Student: How does an antibody grip a site where an aromatic ring sits among small polar residues and charges of both signs? The target is a DUF2187 domain-containing protein.

Target sequence: MKIIKLYADEHGVFSVGESVGFSSRIVFEINEYDEFYEVRYSNSKLVSHINKTYVFRVDLMEED

Starting antibody Fv: VH: QVQLKESGPGLVAPSQSLSITCTVSGFSLADYIVHWVRQPPGKGLEWLGVIETLGGKYYNSALMSRVSISKDNSKSQVFLKMKSLQTDDTAMYYCARFRHIEGSRLKGMDYWGQGTSVTVSS VL: QAVVTQESALTTSPGETVTLTCRSSTGAITENNFPNWVQEKPDHLFTGLIGGTTNRFPGVPARFSGSLIGDKAALTITGAQTEDEAIYFCALPIDGVMVFGGGTKLTVL

Folding the sequences together gives this model.
């Protein structure tokens, strides 16, 4: 199962392959850890850690 | 029909606080991002900050100690607050809708309010 | 702090093609920078023209087009009209903030 979309209150909506909000950062991948989701971008070295307390929806896709 | 309208105090004394309300119609604040921008007399545009659909806020780093943005989706209102105003805060203040729809590259500011004049003077 | 640079003023005539440019101090503008263009007319009338580099907002006349030229974003008016006399701002999302260019005053004579 691969995370393709993350909905986080106060942080925004993170969709793999799309820019985030008004920014130019393109989401490359979203990884789950014990206390947060990690968001990595294809066009930035920034790594975002989104605490699970903000997250109210996660969309997953089956891998082949 | 999409509209944004700013309402503010007009005249503010130095060191006082500013509150401006942006009332929107024709769209939902749950679906669209709103920016705040000002234009001092005879000058260009200065970005103040933004509130995103889920309530995320970002500010101009030079102003972030004095600026806050909030909204009430049910009232279709976005709020700008600034503290410690000085004469160089005199400007037209605007709210602007920012279009960002998933899967679309049509991304940017499309509709602007008419602006509200704020003069900081004793 | 990032700086976005535009021509301060340009003059054209009705029917001519004019191109306005927008450059970032942080590097080349690409389509993933999402440059957008805004028009200011008298009396403080602001209208979005172009988003996402090339895409016109609904209702914007077809004579307005956006592009990338080398390292810059560009706004081209093909067949300029007298009503296009205005100030044009480029806006870029850079490092988590929105940065406006200084604006280009376009005169149509």
């Amino acid at each position: 199962m691969k995370i393709i979309k993350l909905y986080a209150d106060e942080h925004g909506v993170f969709s793999v392959g799309e820019s985030v909000g008004f920014s130019s950062r393109i989401v490359f991948e979203i990884n789950e850890y014990d206390e947060f989701y990690e968001v990595r971008y294809s066009n930035s070295k920034l790594v975002s850690h989104i605490n699970k307390t903000y997250v109210f929806r996660v969309d997953l896709m089956e891998e082949d | 029909q999409v509209q944004l309208k700013e309402s503010g105090p007009g005249l503010v004394a130095p060191s006082q606080s500013l509150s401006i309300t942006c009332t929107v119609s024709g769209f939902s604040l749950a679906d669209y991002i709103v920016h705040w921008v000002r234009q001092p007399p005879g000058k260009g545009l200065e970005w103040l900050g933004v509130i995103e659909t889920l309530g995320g806020k970002y500010y101009n780093s030079a102003l972030m100690s004095r600026v806050s943005i909030s909204k009430d989706n049910s009232k279709s209102q976005v709020f700008l607050k600034m503290k410690s105003l000085q004469t160089d805060d005199t400007a037209m203040y605007y709210c602007a809708r920012f279009r960002h729809i998933e899967g679309s590259r049509l991304k940017g500011m499309d509709y602007w309010g008419q602006g509200t004049s704020v003069t900081v003077s004793s | 702090q990032a700086v976005v640079t535009q021509e301060s003023a340009l003059t054209t005539s009705p029917g001519e093609t004019v191109t306005l440019t927008c450059r970032s101090s942080t590097g080349a503008i690409t389509e993933n920078n999402f440059p957008n263009w805004v028009q200011e007319k008298p009396d403080h009338l602001f209208t979005g023209l172009i988003g996402g580099t090339t895409n016109r907002f609904p209702g914007v006349p077809a004579r307005f087009s956006g592009s990338l030229i080398g390292d810059k974003a560009a706004l081209t008016i093909t067949g300029a009209q007298t009503e296009d006399e205005a100030i044009y701002f480029c806006a870029l999302p850079i490092d988590g903030v929105m940065v406006f260019g200084g604006g280009t005053k376009l005169t149509v004579l």

Tutor: It has to suit both greasy and polar groups. These structures and outcomes are model predictions, so experiments might show something different. H: and L: mark the antibody's heavy and light chains, each numbered sequentially, and target residues have no prefix.

Student: What happens with H:His100 to Tyr and L:Gly96 to Asp?

Tutor: This mutant ranks far better and becomes the parent sequence. In CDR-L3, glycine only grazes Phe22 and Arg25, whereas aspartate forms a salt bridge with Arg25. In CDR-H3, tyrosine hydrogen-bonds to Glu18, replacing histidine's contacts with Gly21 and the Ser19 backbone. The new charge pair plausibly helps, but either mutation could contribute.

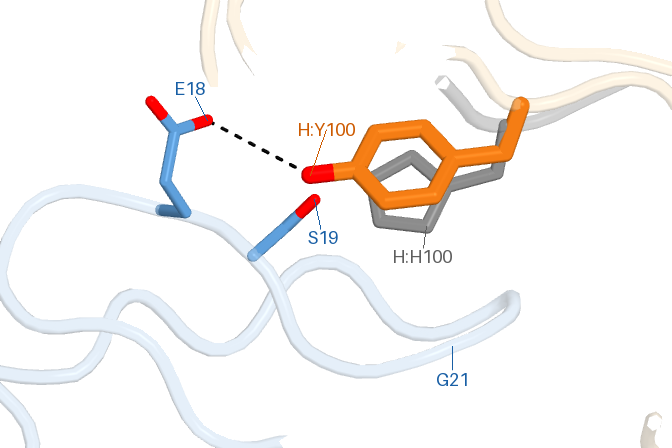
H:His100 to Tyr near Glu18, Ser19 and Gly21, with the old side chain gray, the new one orange and target residues blue. The close-ups each come from a single predicted structure, whose polar contacts are dashed; the text follows the consensus of the predictions, so the two can differ.

Student: And H:Glu102 to Asn with L:Asp96 to Gln?

Tutor: That is a large predicted loss. Neutral amides replace the acids that pair with Lys5 and Arg25, so lost charge attraction is a possible cause. The mutant has no reliable pose in which to check that.

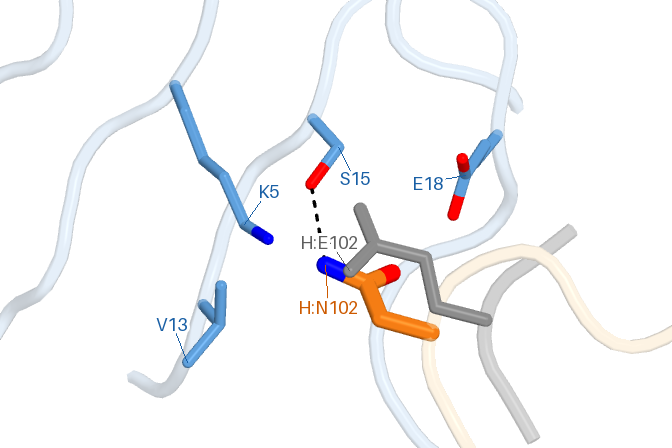
H:Glu102 to Asn, with Lys5, Ser15 and Glu18.

Student: What about H:Ile33 to Leu with L:Asn33 to Lys?

Tutor: It ranks far worse. Leucine in CDR-H1 still rests against Gly21 and Phe22, and lysine, like asparagine, hardly reaches Ser24. Elsewhere, H:Glu52 stops packing against Phe22, and H:Glu102 against Glu18. The mutated residues' own contacts don't explain the drop.

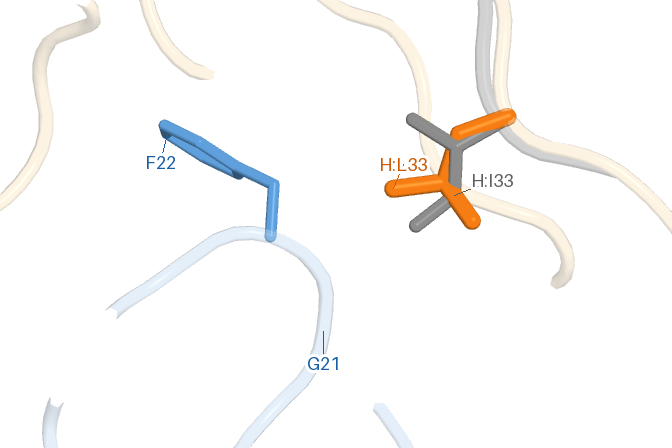
H:Ile33 to Leu beside Gly21 and Phe22.

Student: How does H:Leu54 to Asn fare with L:Asn32 to Leu?

Tutor: It is far inferior by the score. In the parent sequence, H:Leu54 in CDR-H2 lies against Gly12 and Phe56, while L:Asn32 meets Ile26. A polar amide may suit Phe56 poorly, but the mutant's placement is too uncertain to assign contacts.

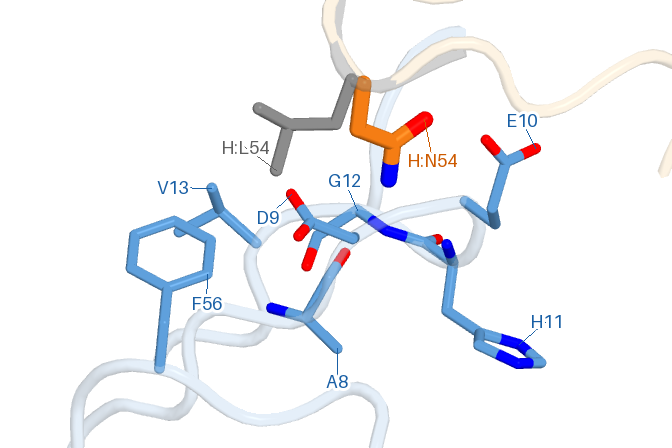
H:Leu54 to Asn, overlaid on the parent sequence's pose near Glu10, Gly12 and Phe56.

Student: And H:Tyr58 to Phe with L:Asp96 to Asn?

Tutor: The modelled interface deteriorates. Either ring at H:58 contacts Phe22, while the salt bridge to Arg25 becomes a hydrogen bond. That points toward the missing charge, though the missing hydroxyl could also matter.

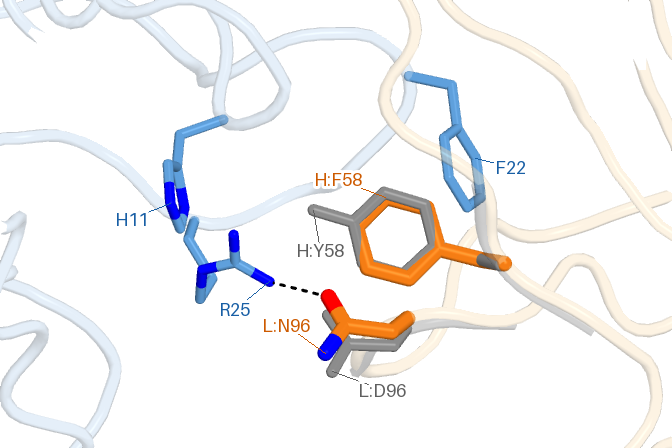
L:Asp96 to Asn and H:Tyr58 to Phe, with His11, Phe22 and Arg25.

Student: What does H:Tyr100 to His do alongside L:Val97 to Met?

Tutor: It gives a predicted gain, and this mutant becomes the parent sequence, keeping L:Asp96. Histidine gives up tyrosine's bond to Glu18 and recovers the Ser19 backbone bond and Gly21 contact. Methionine, like valine, only brushes Phe22, but neighboring L:Met98 now packs against that ring. Neither mutation is isolated, although the result suggests tyrosine is dispensable for the earlier gain.

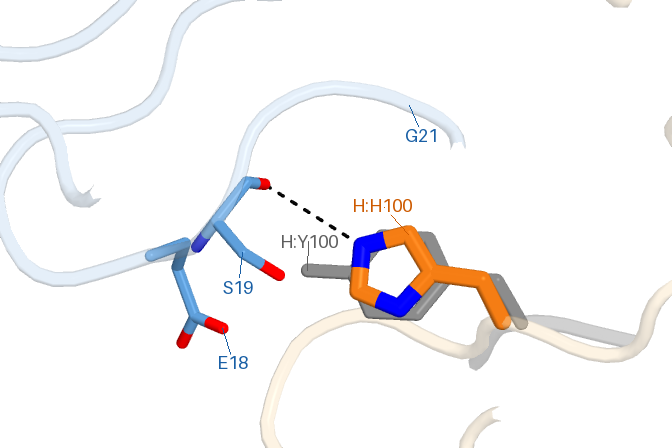
H:Tyr100 to His near Glu18, Ser19 and Gly21.

Student: Suppose L:Pro93 to Phe comes with L:Asp96 to Phe?

Tutor: Then the mutant ranks much worse. In the parent sequence, proline nestles against Phe22, Ser23 and Ser24, with a hydrogen bond from its backbone to Ser24, and aspartate pairs with Arg25. Two bulky rings may crowd CDR-L3 while removing its acid, but no dependable pose shows this.

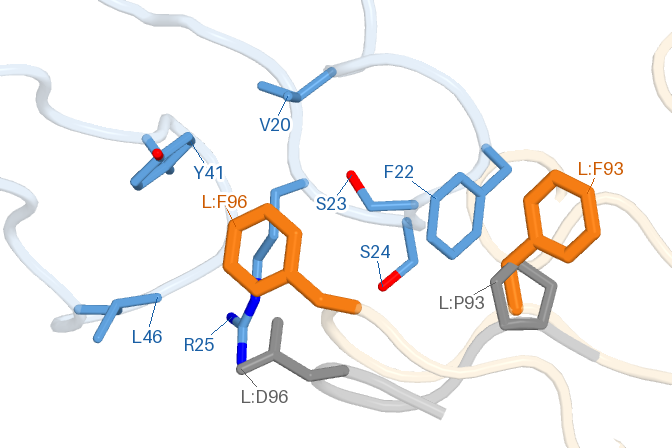
L:Asp96 to Phe and L:Pro93 to Phe, with Phe22, Ser23, Ser24 and Arg25.

Student: What of H:Gly103 to Leu with L:Pro93 to Asn?

Tutor: The pair is computed to be strongly unfavorable. Leucine loses glycine's backbone hydrogen bond to Glu18. Proline fits against Phe22, Ser23 and Ser24, whereas asparagine engages only Phe22. New L:Asp96 contacts with those serines apparently don't compensate. Glycine and proline have unusual backbone preferences, so loop shape may be involved.

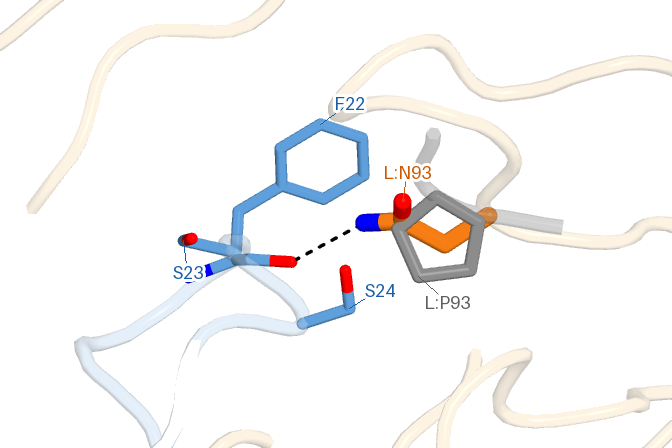
L:Pro93 to Asn beside Phe22, Ser23 and Ser24.

Student: And H:Val50 to Thr with H:Glu102 to Gln?

Tutor: It ranks about the same, so the parent sequence stays. Threonine, shaped like valine, still touches Phe22. Glutamine trades the Lys5 salt bridge for a hydrogen bond and loses the bond to Ser15, but it also removes a negative charge close to Glu18. Those effects may offset each other.

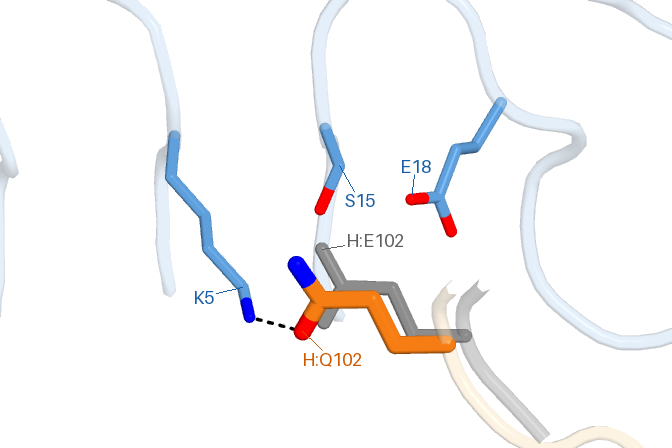
H:Glu102 to Gln among Lys5, Ser15 and Glu18.

Student: How about H:Leu54 to Phe with L:Asp96 to Glu?

Tutor: The modelled interface deteriorates sharply. Phenylalanine keeps the backbone bond to Glu10 and the Phe56 contact, but meets Val13 instead of Gly12. Glutamate still pairs with Arg25. The larger side chains may fit less comfortably, though the contacts don't explain so big a drop.

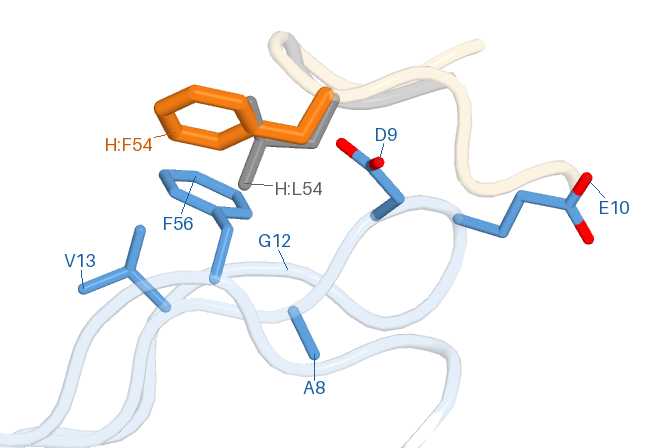
H:Leu54 to Phe near Glu10, Gly12, Val13 and Phe56.

Student: What follows from H:Phe98 to Ile with L:Pro93 to Arg?

Tutor: A large predicted loss. Both original residues line the pocket around Phe22. Isoleucine removes an aromatic wall, and arginine brings a long cation toward a target loop that already carries Arg25. Either could be disruptive, but the mutant cannot be placed with confidence.

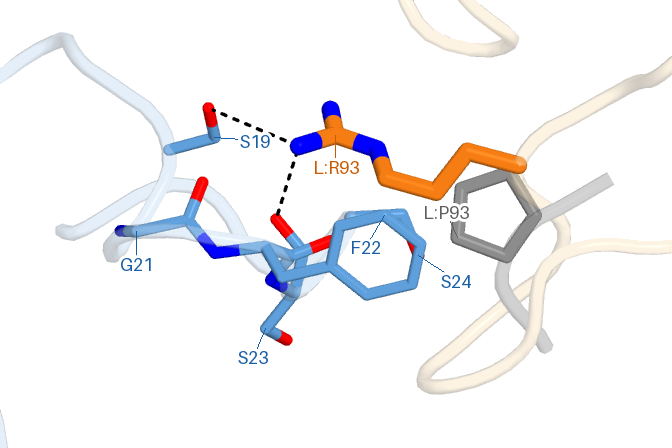
L:Pro93 to Arg, with Phe22, Ser23 and Ser24.

Student: And H:Leu54 to Met with L:Asn33 to Tyr?

Tutor: This one is inferior by the score. Methionine retains leucine's contacts and adds Val13, while tyrosine in CDR-L1 settles against Ser24, which asparagine only skims. However, L:Phe34 loses both Ser24 and Ile26, so the new contact may come at a neighbor's expense.

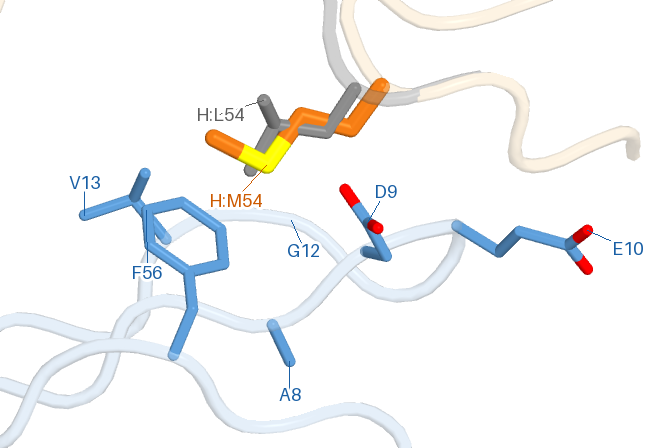
H:Leu54 to Met beside Gly12, Val13 and Phe56.

Student: What happens with H:Lys107 to Tyr and L:Phe34 to Leu?

Tutor: Together they rank far worse. Lysine in CDR-H3 hydrogen-bonds to Ser19 and the backbones of Gly21 and Ser23, and lies along Phe22. Tyrosine touches Phe22 and bonds only to its backbone. Leucine keeps Ser24 but gives up phenylalanine's contacts with Ser19 and Ile26. Both changes plausibly loosen the modelled hold on this loop.

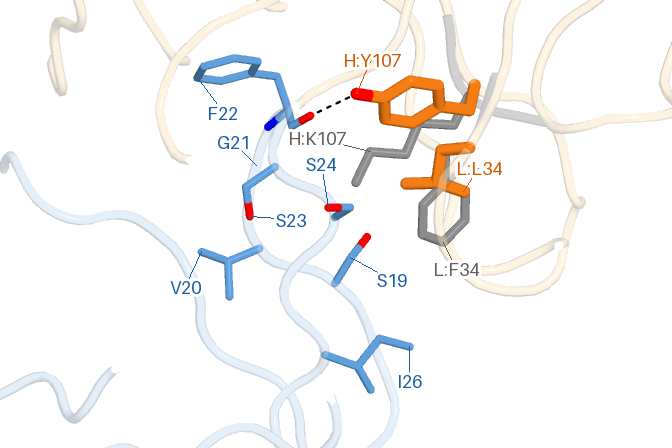
H:Lys107 to Tyr and L:Phe34 to Leu, with Ser19, Phe22, Ser24 and Ile26.

Student: How does H:Leu54 to Asn do when paired with H:His100 to Lys?

Tutor: It is computed to be unfavorable. Asparagine keeps the Glu10 backbone bond and adds one to the Ala8 backbone, but leaves Phe56. Lysine reproduces histidine's contacts, although nearby H:Glu102 loses Ser15 and Glu18. Lost nonpolar contact or a disturbed CDR-H3 could be responsible.

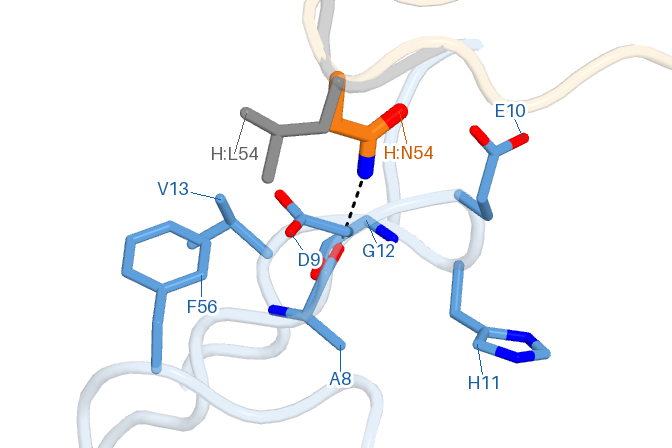
H:Leu54 to Asn near Ala8, Glu10, Gly12 and Phe56.

Student: And H:Gly55 to Leu with L:Asp96 to Glu?

Tutor: That ranks worse. Either residue at H:55 scarcely reaches Glu10, and the Arg25 salt bridge survives, so the contacts offer no explanation. Both mutants carrying L:Glu96 fall behind, hinting that the shorter acid fits better, but each has a second mutation.

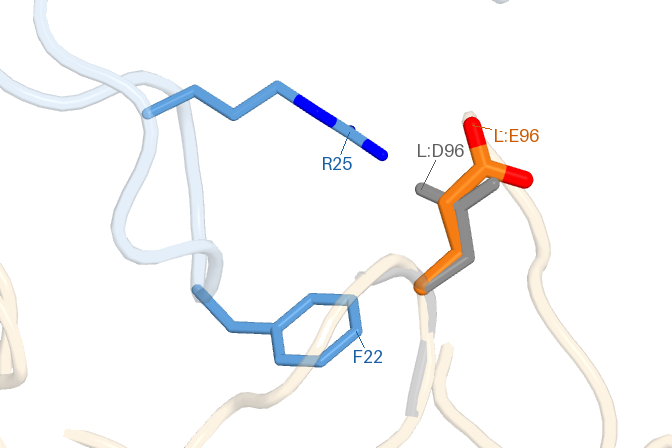
L:Asp96 to Glu beside Phe22 and Arg25.

Student: What about H:Gly56 to Arg with H:Phe98 to Ser?

Tutor: The predicted loss is large. Where glycine only grazes Glu10, arginine leans on His11. Serine, though, has no lasting target contact, and H:Ile33 and H:Glu52 also stop packing against Phe22. Removing the ring may undo the pocket more widely.

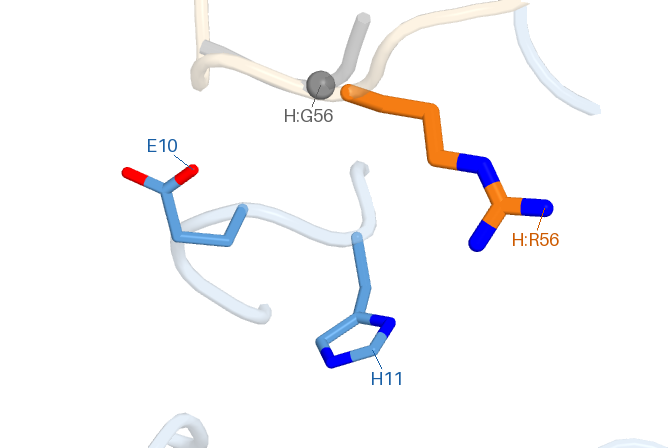
H:Gly56 to Arg near Glu10 and His11.

Student: And H:Phe98 to Leu with H:Lys107 to Ala?

Tutor: This mutant is much inferior by the score. Neither smaller side chain stays in touch with the target, so two Phe22 contacts and lysine's hydrogen bonds disappear. H:Glu102 and H:Gly103 also lose Glu18, suggesting that the effect spreads along CDR-H3.

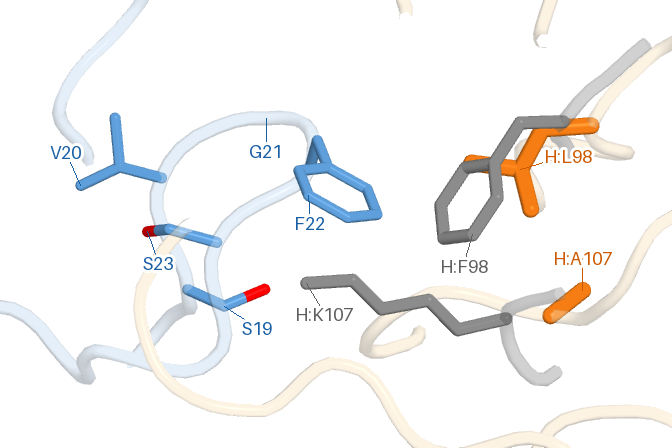
H:Lys107 to Ala and H:Phe98 to Leu, with Ser19, Gly21, Phe22 and Ser23.

Student: How does H:Lys107 to Arg fare with L:Phe34 to Tyr?

Tutor: The modelled interface deteriorates. Arginine bonds to the backbones of Gly21, Phe22 and Ser23 but drops lysine's bond to Ser19. Tyrosine just brushes Ser19 and loses Ser24 and Ile26. Space here may be too tight for even these similar replacements.

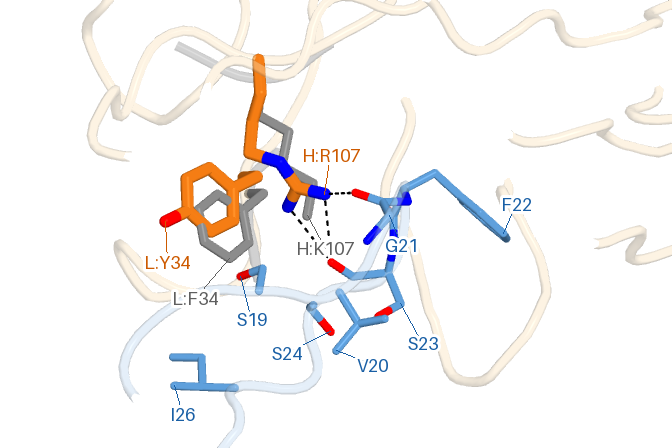
H:Lys107 to Arg and L:Phe34 to Tyr, with Ser19, Gly21, Ser23, Ser24 and Ile26.

Student: Which design is best overall?

Tutor: The one carrying L:Gly96 to Asp and L:Val97 to Met, with H:His100 restored. It ranks far better than the start, and its interface is predicted with confidence.

Final antibody Fv: VH: QVQLKESGPGLVAPSQSLSITCTVSGFSLADYIVHWVRQPPGKGLEWLGVIETLGGKYYNSALMSRVSISKDNSKSQVFLKMKSLQTDDTAMYYCARFRHIEGSRLKGMDYWGQGTSVTVSS VL: QAVVTQESALTTSPGETVTLTCRSSTGAITENNFPNWVQEKPDHLFTGLIGGTTNRFPGVPARFSGSLIGDKAALTITGAQTEDEAIYFCALPIDDMMVFGGGTKLTVL

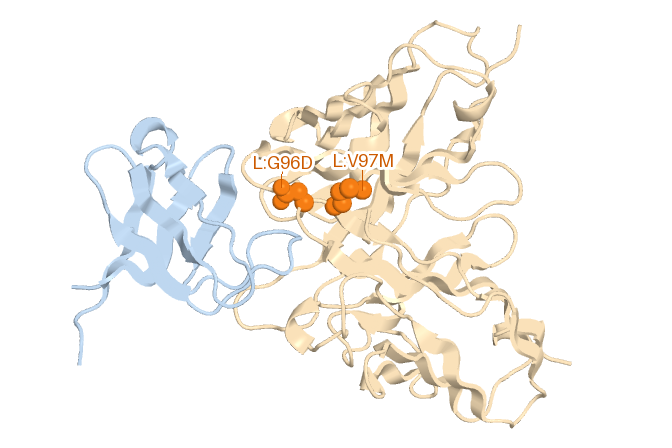
The whole final complex, with the target pale blue, the antibody pale orange, and L:Asp96 and L:Met97 as orange spheres.

Student: So what does this target want from a binder?

Tutor: The predictions favor a largely aromatic and aliphatic pocket around Phe22, including H:Ile33, H:Trp47, H:Tyr58, H:Phe98, L:Pro93 and L:Met98. Around it, they favor hydrogen-bond donors for the target loop's backbone at H:His100 and H:Lys107, and a short acid facing Arg25 at L:Asp96, with L:Met97 beside it. Nonpolar H:Leu54 and L:Phe34 cover Phe56 and Ile26, while H:50 and H:102 appear to tolerate similarly shaped substitutes.

They disfavor shrinking H:Phe98, replacing H:Lys107, H:Leu54 or L:Pro93, and neutralizing or lengthening L:Asp96. Because the mutations come in pairs, each preference at a single position remains an inference.